# Antibody mutations against the manganese transport regulator

Target, the bacterial manganese transport regulator: MTPSKENYLKVLLELSGGKEVHSSDVANALGVTRASVSCMMKRLRDEGYVVKEKYGAVSLTEKGLKEAANVKRRYNLLKLFFVRILGVDTATAAEDACRIEHIISPESISKIHERLNCI

Starting antibody Fv, numbered sequentially along each chain: VH: EVQLLESGGGLVQPGGSLRLSCAASGFKFSYYIMSWVRQAPGKGLEWVSSISLFGDEIYYADSVKGRFTISRDNSKNTLYLQMNSLRAEDTAVYYCARSPDISYVIFSGFAVWGQGTTVTVSS VL: QAVLTQPASLSASPGASASLTCTLRSGINVGLHSIYWYQQKPGSPPQYLLRYYSDSDKQQGSGVPSRFSGSKDASANAGILLISGLQSEDEADYYCMIWHSGGAVFGGGTKLTVL

Structure prediction before any mutation:
Amino acid sequence: MTPSKENYLKVLLELSGGKEVHSSDVANALGVTRASVSCMMKRLRDEGYVVKEKYGAVSLTEKGLKEAANVKRRYNLLKLFFVRILGVDTATAAEDACRIEHIISPESISKIHERLNCI
Amino acid sequence: EVQLLESGGGLVQPGGSLRLSCAASGFKFSYYIMSWVRQAPGKGLEWVSSISLFGDEIYYADSVKGRFTISRDNSKNTLYLQMNSLRAEDTAVYYCARSPDISYVIFSGFAVWGQGTTVTVSS
Amino acid sequence: QAVLTQPASLSASPGASASLTCTLRSGINVGLHSIYWYQQKPGSPPQYLLRYYSDSDKQQGSGVPSRFSGSKDASANAGILLISGLQSEDEADYYCMIWHSGGAVFGGGTKLTVL
């Protein structure tokens, strides 16, 4: 899974919550063109992460939701680690967690989780 | 409207079994961490169990480990609690609760609550 | 030794402020925990009020008035729920909660009476 695909799936998850999500919502949230969103959504549909709904809405498949949730888990664990263990400012922790969530190893996330469970 | 509705409570003898259900509506159930919290008559709140979006991370209170099993069916928007080897001290109102945000990490609050279902364990 | 200790009752006058404490067991550092607060009225399920970790890491529950706020007293190893401008509908049981050792742990609750 590439960082760009992960960002799209994460944004779809974050915009979801009982309302329809459209390509324009995603474009606005990511600061990219509608053409770029259309291209990426086709790739995500072809790979089984999203489906096209009626009237141009987009939703996550179970596969897509699982991948989006995994990215969000890494973000939340990183943010908690930076704030509560390292004492990093909340805004800085959120920014760093957002950048690191795509590249951190599963071993590192597992160790962070274990450390957080000890407190 | 976001709603959680518990069912399946009742009177059961010690050593018996009971299965609780929590029907969710008004939100995307599969996007939230779900929990059971109970309250014995005249007493405070006690957390029972929490389950992640896909059931790959599950936590239980020590008092129920090995006897209770939390599960969810995302296709039916339903949370379950299978309670076996019931004891008098399991007598309580059982609440279903949802996390405040779309979140993977179990370490969160209990933002939306059902009205509860009563379990009575008595001879 | 309870993980969280709350006074059983507290009384305050309408319009005044109430400060509800949630003291953590010796050996558990309040500075490392989010403190969750819940309100429960007789015959009703609990309602989520707020979470407090720090002034920059906190969350107000949906629809919860800003007169409800959280803080910590590090010297007392305690979380604090402050209710300002007390109203008669604030009369309720109040529970604190933390995540500790892989589980959620509630305090025993404080009954707030508004006289």

All structures and binding effects described here are computed, and none has been measured.

## CDR-H1, CDR-H2 and the neighbouring loops

What does VH Y31→F / VL Y53→D / VL S56→Q do to the starting design?

The variant is inferior by the score, so the start remains the incumbent, the best design so far. Originally, VH Y31 rests against target L13, S16 and L65, VL Y53 lies on target V83 and R84, and VL S56 hydrogen-bonds to target T90. The variant cannot be placed reliably, leaving its contacts unknown. Losing the ring over V83 is one plausible cost.

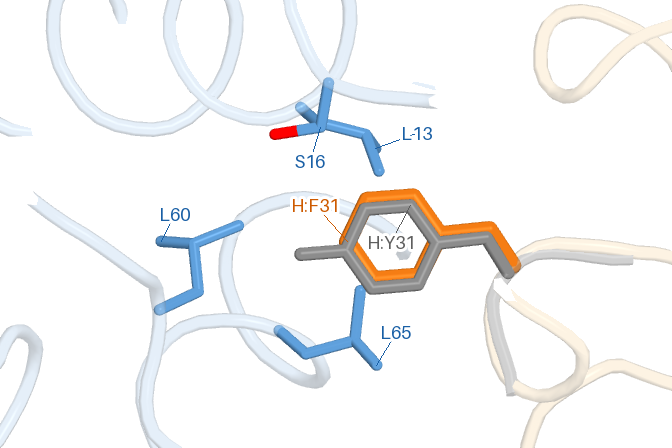
VH Y31→F is laid onto the earlier pose near target L13, S16 and L65, with the old side chain gray, the new one orange and target residues blue. In every panel, a dashed line is a polar contact in that particular model; the text counts only contacts that most of the models share.

How does VH F54→Y / VH F107→R fare?

It too is inferior by the score and is dropped. VH F54 sits against target L65 and K66, and VH F107 against target H113 and N117. Both replacements add polarity where a nonpolar ring makes contact, which may be costly, but no dependable model of the complex shows this.

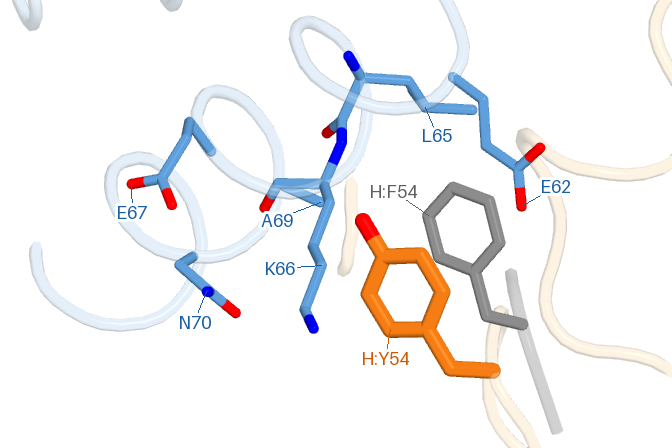
VH F54→Y is shown beside target E62, L65, K66 and A69.

What follows from VH F54→W / VL G102→Y?

By the score, the pair is inferior, and the incumbent stays. Tryptophan enlarges the ring beside target L65 and K66, while tyrosine replaces a glycine that grazes target N117. Crowding is conceivable at either site, although the variant's placement is too uncertain to tell.

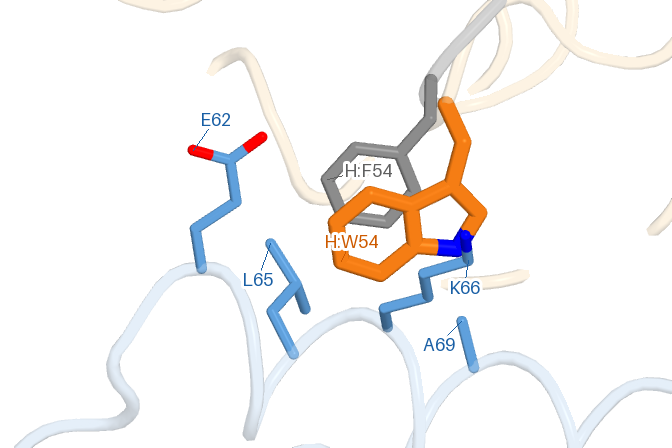
VH F54→W is overlaid on the earlier pose near target L65 and K66.

Where does VH Y31→V / VH L53→E / VH I102→L rank?

This set is inferior by the score and is discarded. In the incumbent, VH Y31 and I102 both touch target L13, and VH L53 just reaches target A69. Valine offers less surface than tyrosine, leucine branches differently from isoleucine, and glutamate adds charge. These changes could disturb a largely hydrophobic patch, but no trustworthy pose emerges.

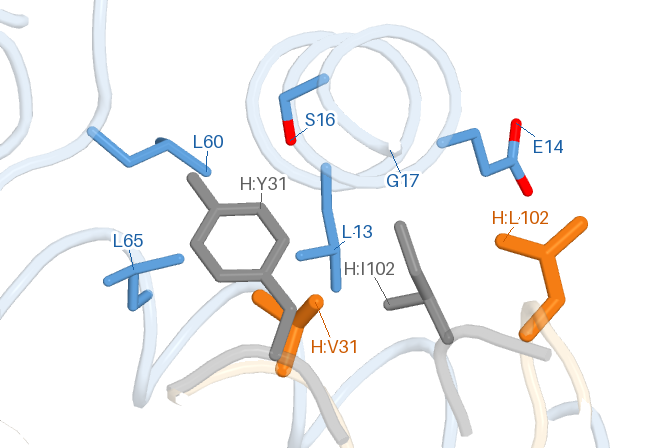
VH Y31→V / VH I102→L appears with target L13, S16, G17 and L65.

## CDR-H3 and the VL loops

What is the effect of VH Y31→L / VH V105→F / VL D57→R?

The result is inferior by the score, and nothing carries forward. The mutations remove the VH Y31 ring from target L13 and L65, add bulk where VH V105 meets target N76 and L77, and reverse a charge at the edge of target T90. With the new contacts unresolved, the cause remains open.

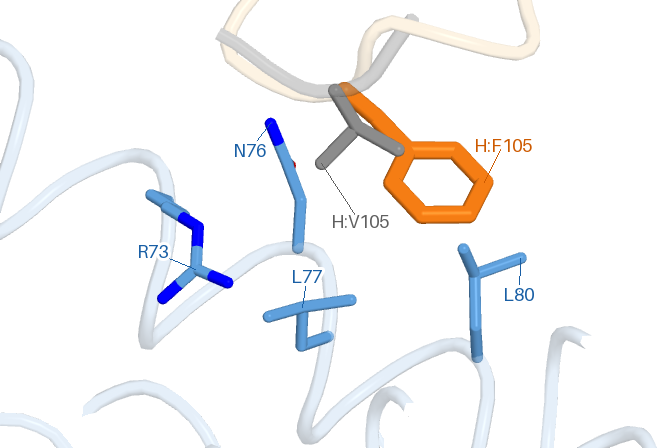
VH V105→F is superimposed on the earlier pose among target R73, N76, L77 and L80.

How does VH F107→Y / VL H33→F compare?

The incumbent holds, as this pair is inferior by the score. One mutation adds a hydroxyl to the ring against target H113 and N117. The other replaces a histidine that brushes target I119. Both keep aromatic character, yet the variant has no reliable pose, and the old contacts do not explain why.

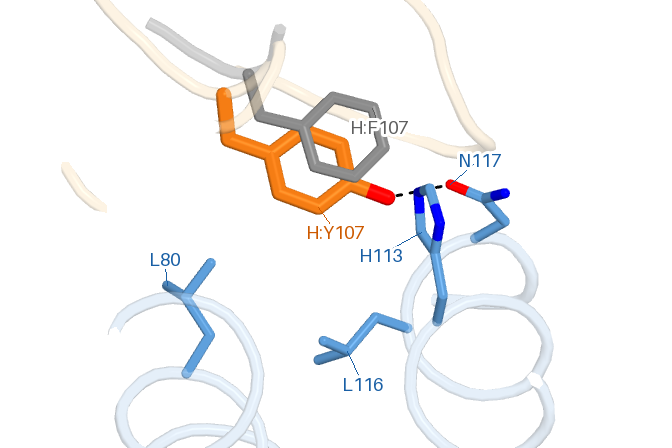
VH F107→Y is drawn near target H113, L116 and N117.

What happens with VH Y104→A / VL S101→R?

This design is far superior by the score and becomes the incumbent. VH Y104 rests on target R73 alone, whereas the smaller alanine fits against A69, K72 and R73. Neighbouring VH V105 also gains contact with target R73. VL S101 only skims target N117 and I119, but R101 forms a backbone-to-backbone hydrogen bond with I119.

Removing the ring may let CDR-H3 settle closer to the helix. The new hydrogen bond does not use arginine's charged group, so any side-chain role in it is indirect. The round cannot divide credit between the mutations.

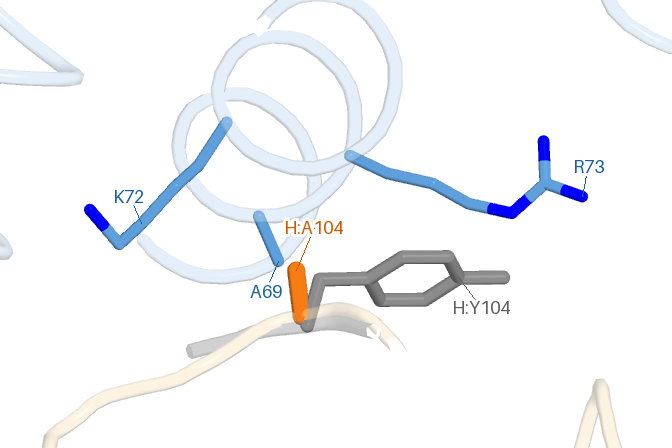
VH Y104→A is shown with target A69, K72 and R73.

On that background, what does VL L32→P / VL Y53→R do?

It proves inferior by the score and is set aside. VL L32 lightly touches target R84 and I119, while proline lies against R84 and hydrogen-bonds to it through the backbone. At VL 53, arginine keeps tyrosine's contact with target V83 but loses R84. Placing a positive charge near that target arginine may outweigh proline's added contacts.

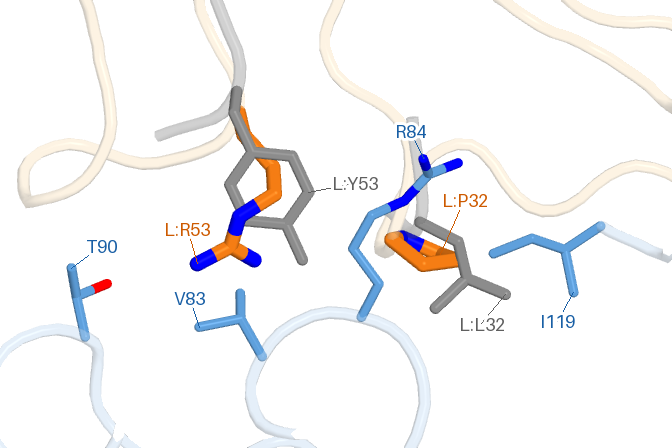
VL L32→P / VL Y53→R appears beside target V83, R84 and I119.

What comes of VH Y31→F / VH I102→D / VL R101→F?

Inferior by the score, this variant leaves the incumbent in place. Its modelled pose is different. VH 31 moves from target L13, S16 and L65 to L80 and L116. VH 102 leaves target L13 and G17 for a salt bridge with R73 and a hydrogen bond to H113. VL 101 trades its backbone bond with target I119 for one with G17 and leans on K19. Attractive new contacts evidently need not compensate for abandoning the old arrangement.

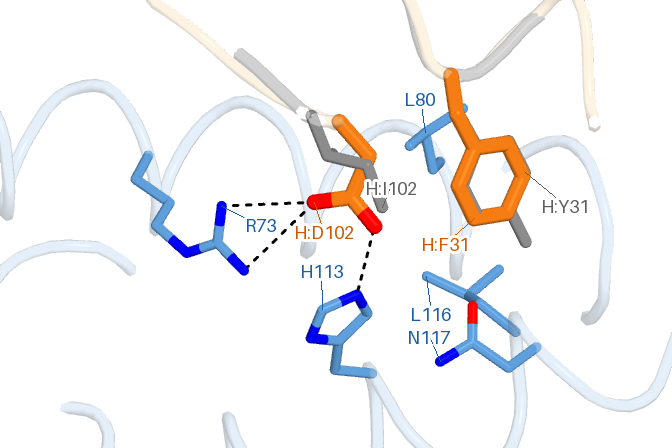
VH Y31→F / VH I102→D is shown near target R73, L80, H113 and L116, with the old binder laid onto the new pose.

How does VH I102→D / VL H33→F perform?

By the score it is far inferior, and neither mutation is kept. VH I102 contacts target L13 and G17, while VL H33 has only glancing contact with target I119. No credible pose is found for the variant. Aspartate is costly to strip of water beside a leucine, making it a reasonable suspect, although VL H33→F has also appeared in an earlier inferior pair.

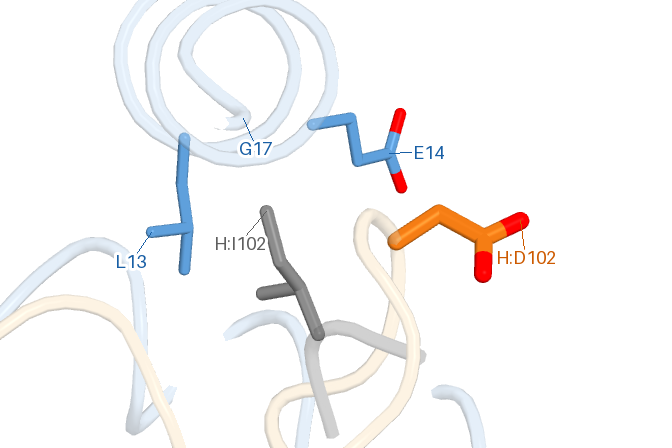
VH I102→D is drawn with target L13, E14 and G17.

What does VH A104→I / VL G102→T produce?

The pair is far inferior by the score and is rejected. Branched side chains replace the alanine against target A69, K72 and R73 and the glycine near target N117. They may crowd the interface or restrict the loops, though the variant's position is too uncertain to confirm either idea.

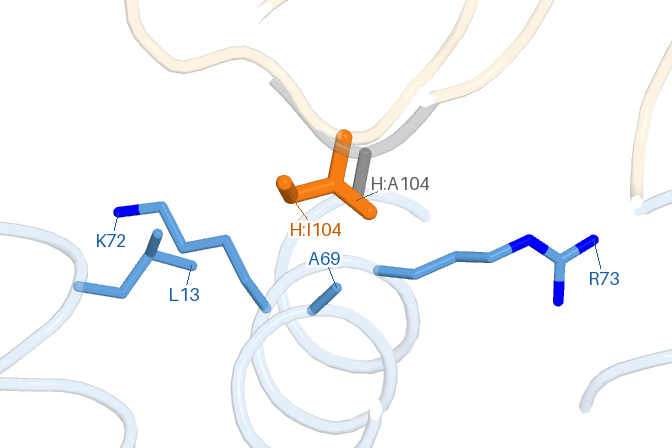
VH A104→I appears among target L13, A69, K72 and R73.

Where does VH V105→D / VH F107→H / VL S34→D stand?

It is superior by the score, and all three mutations enter the incumbent. At VL 34, a hydrogen bond to target R84 becomes a salt bridge. VH 107 exchanges ring contact with target H113 for a hydrogen bond to N117.

There are losses too. VH V105 sits against target R73, N76 and L77, whereas aspartate only grazes N76, L77 and L80. VH E57 stops packing against target H113, and VH Y59 loses its hydrogen bond to target N117. The new polar pairings may outweigh these costs, but no mutation is tested alone.

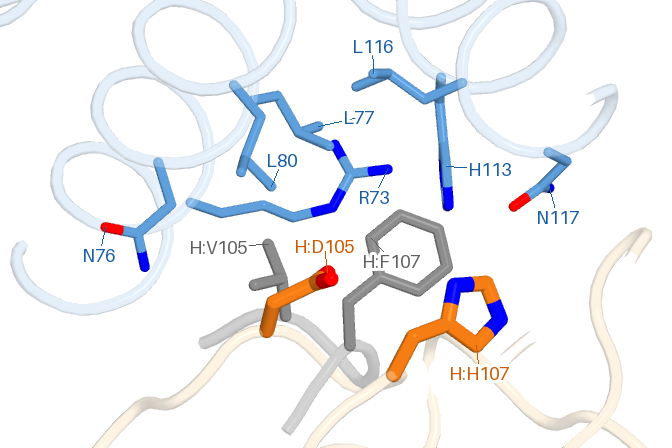
VH V105→D / VH F107→H is shown with target N76, L77, H113 and N117.

## CDR-H1 and the surroundings of VH 104

What changes with VH S30→R / VH A104→Y?

The design is inferior by the score, so neither is adopted. VH S30 scarcely reaches target L65, while arginine lies against it and hydrogen-bonds to the target's L60 backbone. VH I102 gains contact with target S16. In the current incumbent VH A104 merely brushes target N76, and tyrosine does the same. These contacts do not account for the decline.

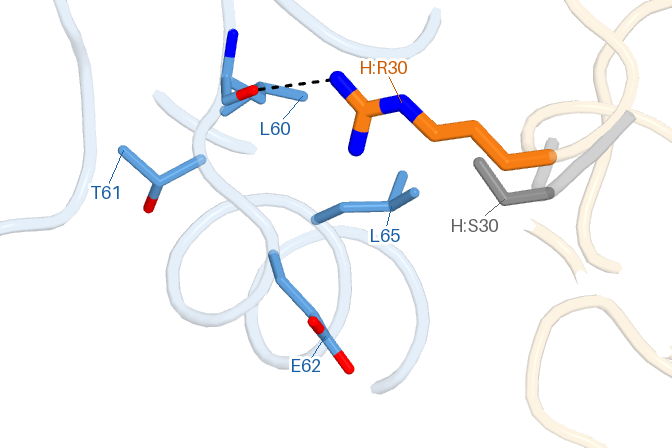
VH S30→R is drawn beside target L60, E62 and L65.

How does VH Y32→F / VH D101→Y / VH A104→Y turn out?

This combination is inferior by the score, and the incumbent is retained. VH 104 goes from brushing target N76 to lying across L13, A69, K72 and R73. However, VH 32 loses its faint contact with target G17, and VH K28 loses its hydrogen bond to the target's S16 backbone. VH 101 has no consistent target contact before or after. The CDR-H1 losses may offset the ring's added packing.

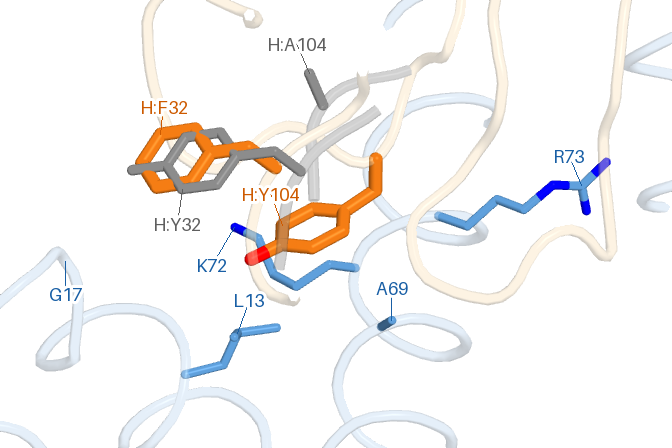
VH Y32→F / VH A104→Y appears with target L13, G17, A69, K72 and R73.

What results from VH S30→R / VH A104→Y / VL G102→S?

By the score the variant is inferior, and it is not kept. VH R30 again engages target L60 and L65, VH I102 gains target S16, and VH Y104 meets target A69, K72 and R73. VL 102 turns a slight touch on target N117 into a hydrogen bond. Meanwhile, the hydrogen bonds from VH E57 to target H113 and from VL R101 to target I119 disappear, suggesting that local gains disturb the fit elsewhere.

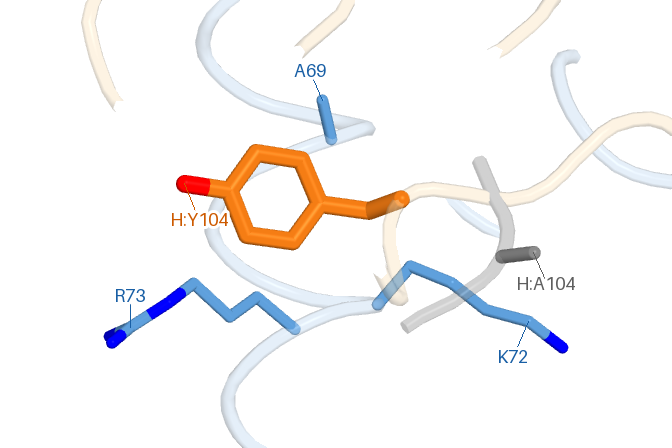
VH A104→Y is shown against target A69, K72 and R73.

## The whole interface

The best design carries VH Y104→A / VH V105→D / VH F107→H / VL S34→D / VL S101→R. It is far superior to the start by the score, and its interface is predicted with moderate confidence.

Its sequence: VH: EVQLLESGGGLVQPGGSLRLSCAASGFKFSYYIMSWVRQAPGKGLEWVSSISLFGDEIYYADSVKGRFTISRDNSKNTLYLQMNSLRAEDTAVYYCARSPDISADIHSGFAVWGQGTTVTVSS VL: QAVLTQPASLSASPGASASLTCTLRSGINVGLHDIYWYQQKPGSPPQYLLRYYSDSDKQQGSGVPSRFSGSKDASANAGILLISGLQSEDEADYYCMIWHRGGAVFGGGTKLTVL

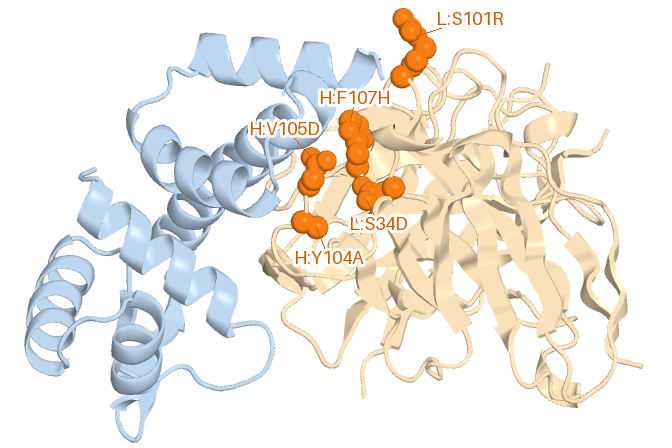
The final complex shows the target in pale blue and the binder in pale orange, with side chains that differ from the start as orange spheres.

The predictions favor aromatic or hydrophobic side chains at VH Y31, F54 and I102, covering the patch around target L13 and L65, with VH K28 bonding to the target's S16 backbone. Target arginines suit acidic partners: VH E57 pairs with R73, and VL D34 and D57 pair with R84 beside the VL Y53 ring. Near the target's C terminus, the favored contacts are hydrogen bonds from VH H107 to N117 and from the VL R101 backbone to I119. Small residues appear preferable at VH 104 and VL 102, while aspartate is tolerated at VH 105.

The predictions disfavor combinations that put charge at VH 102, replace the VL Y53 ring with a charged group, or add bulk at VH 104. Because every round changes several residues, each positional preference remains an inference.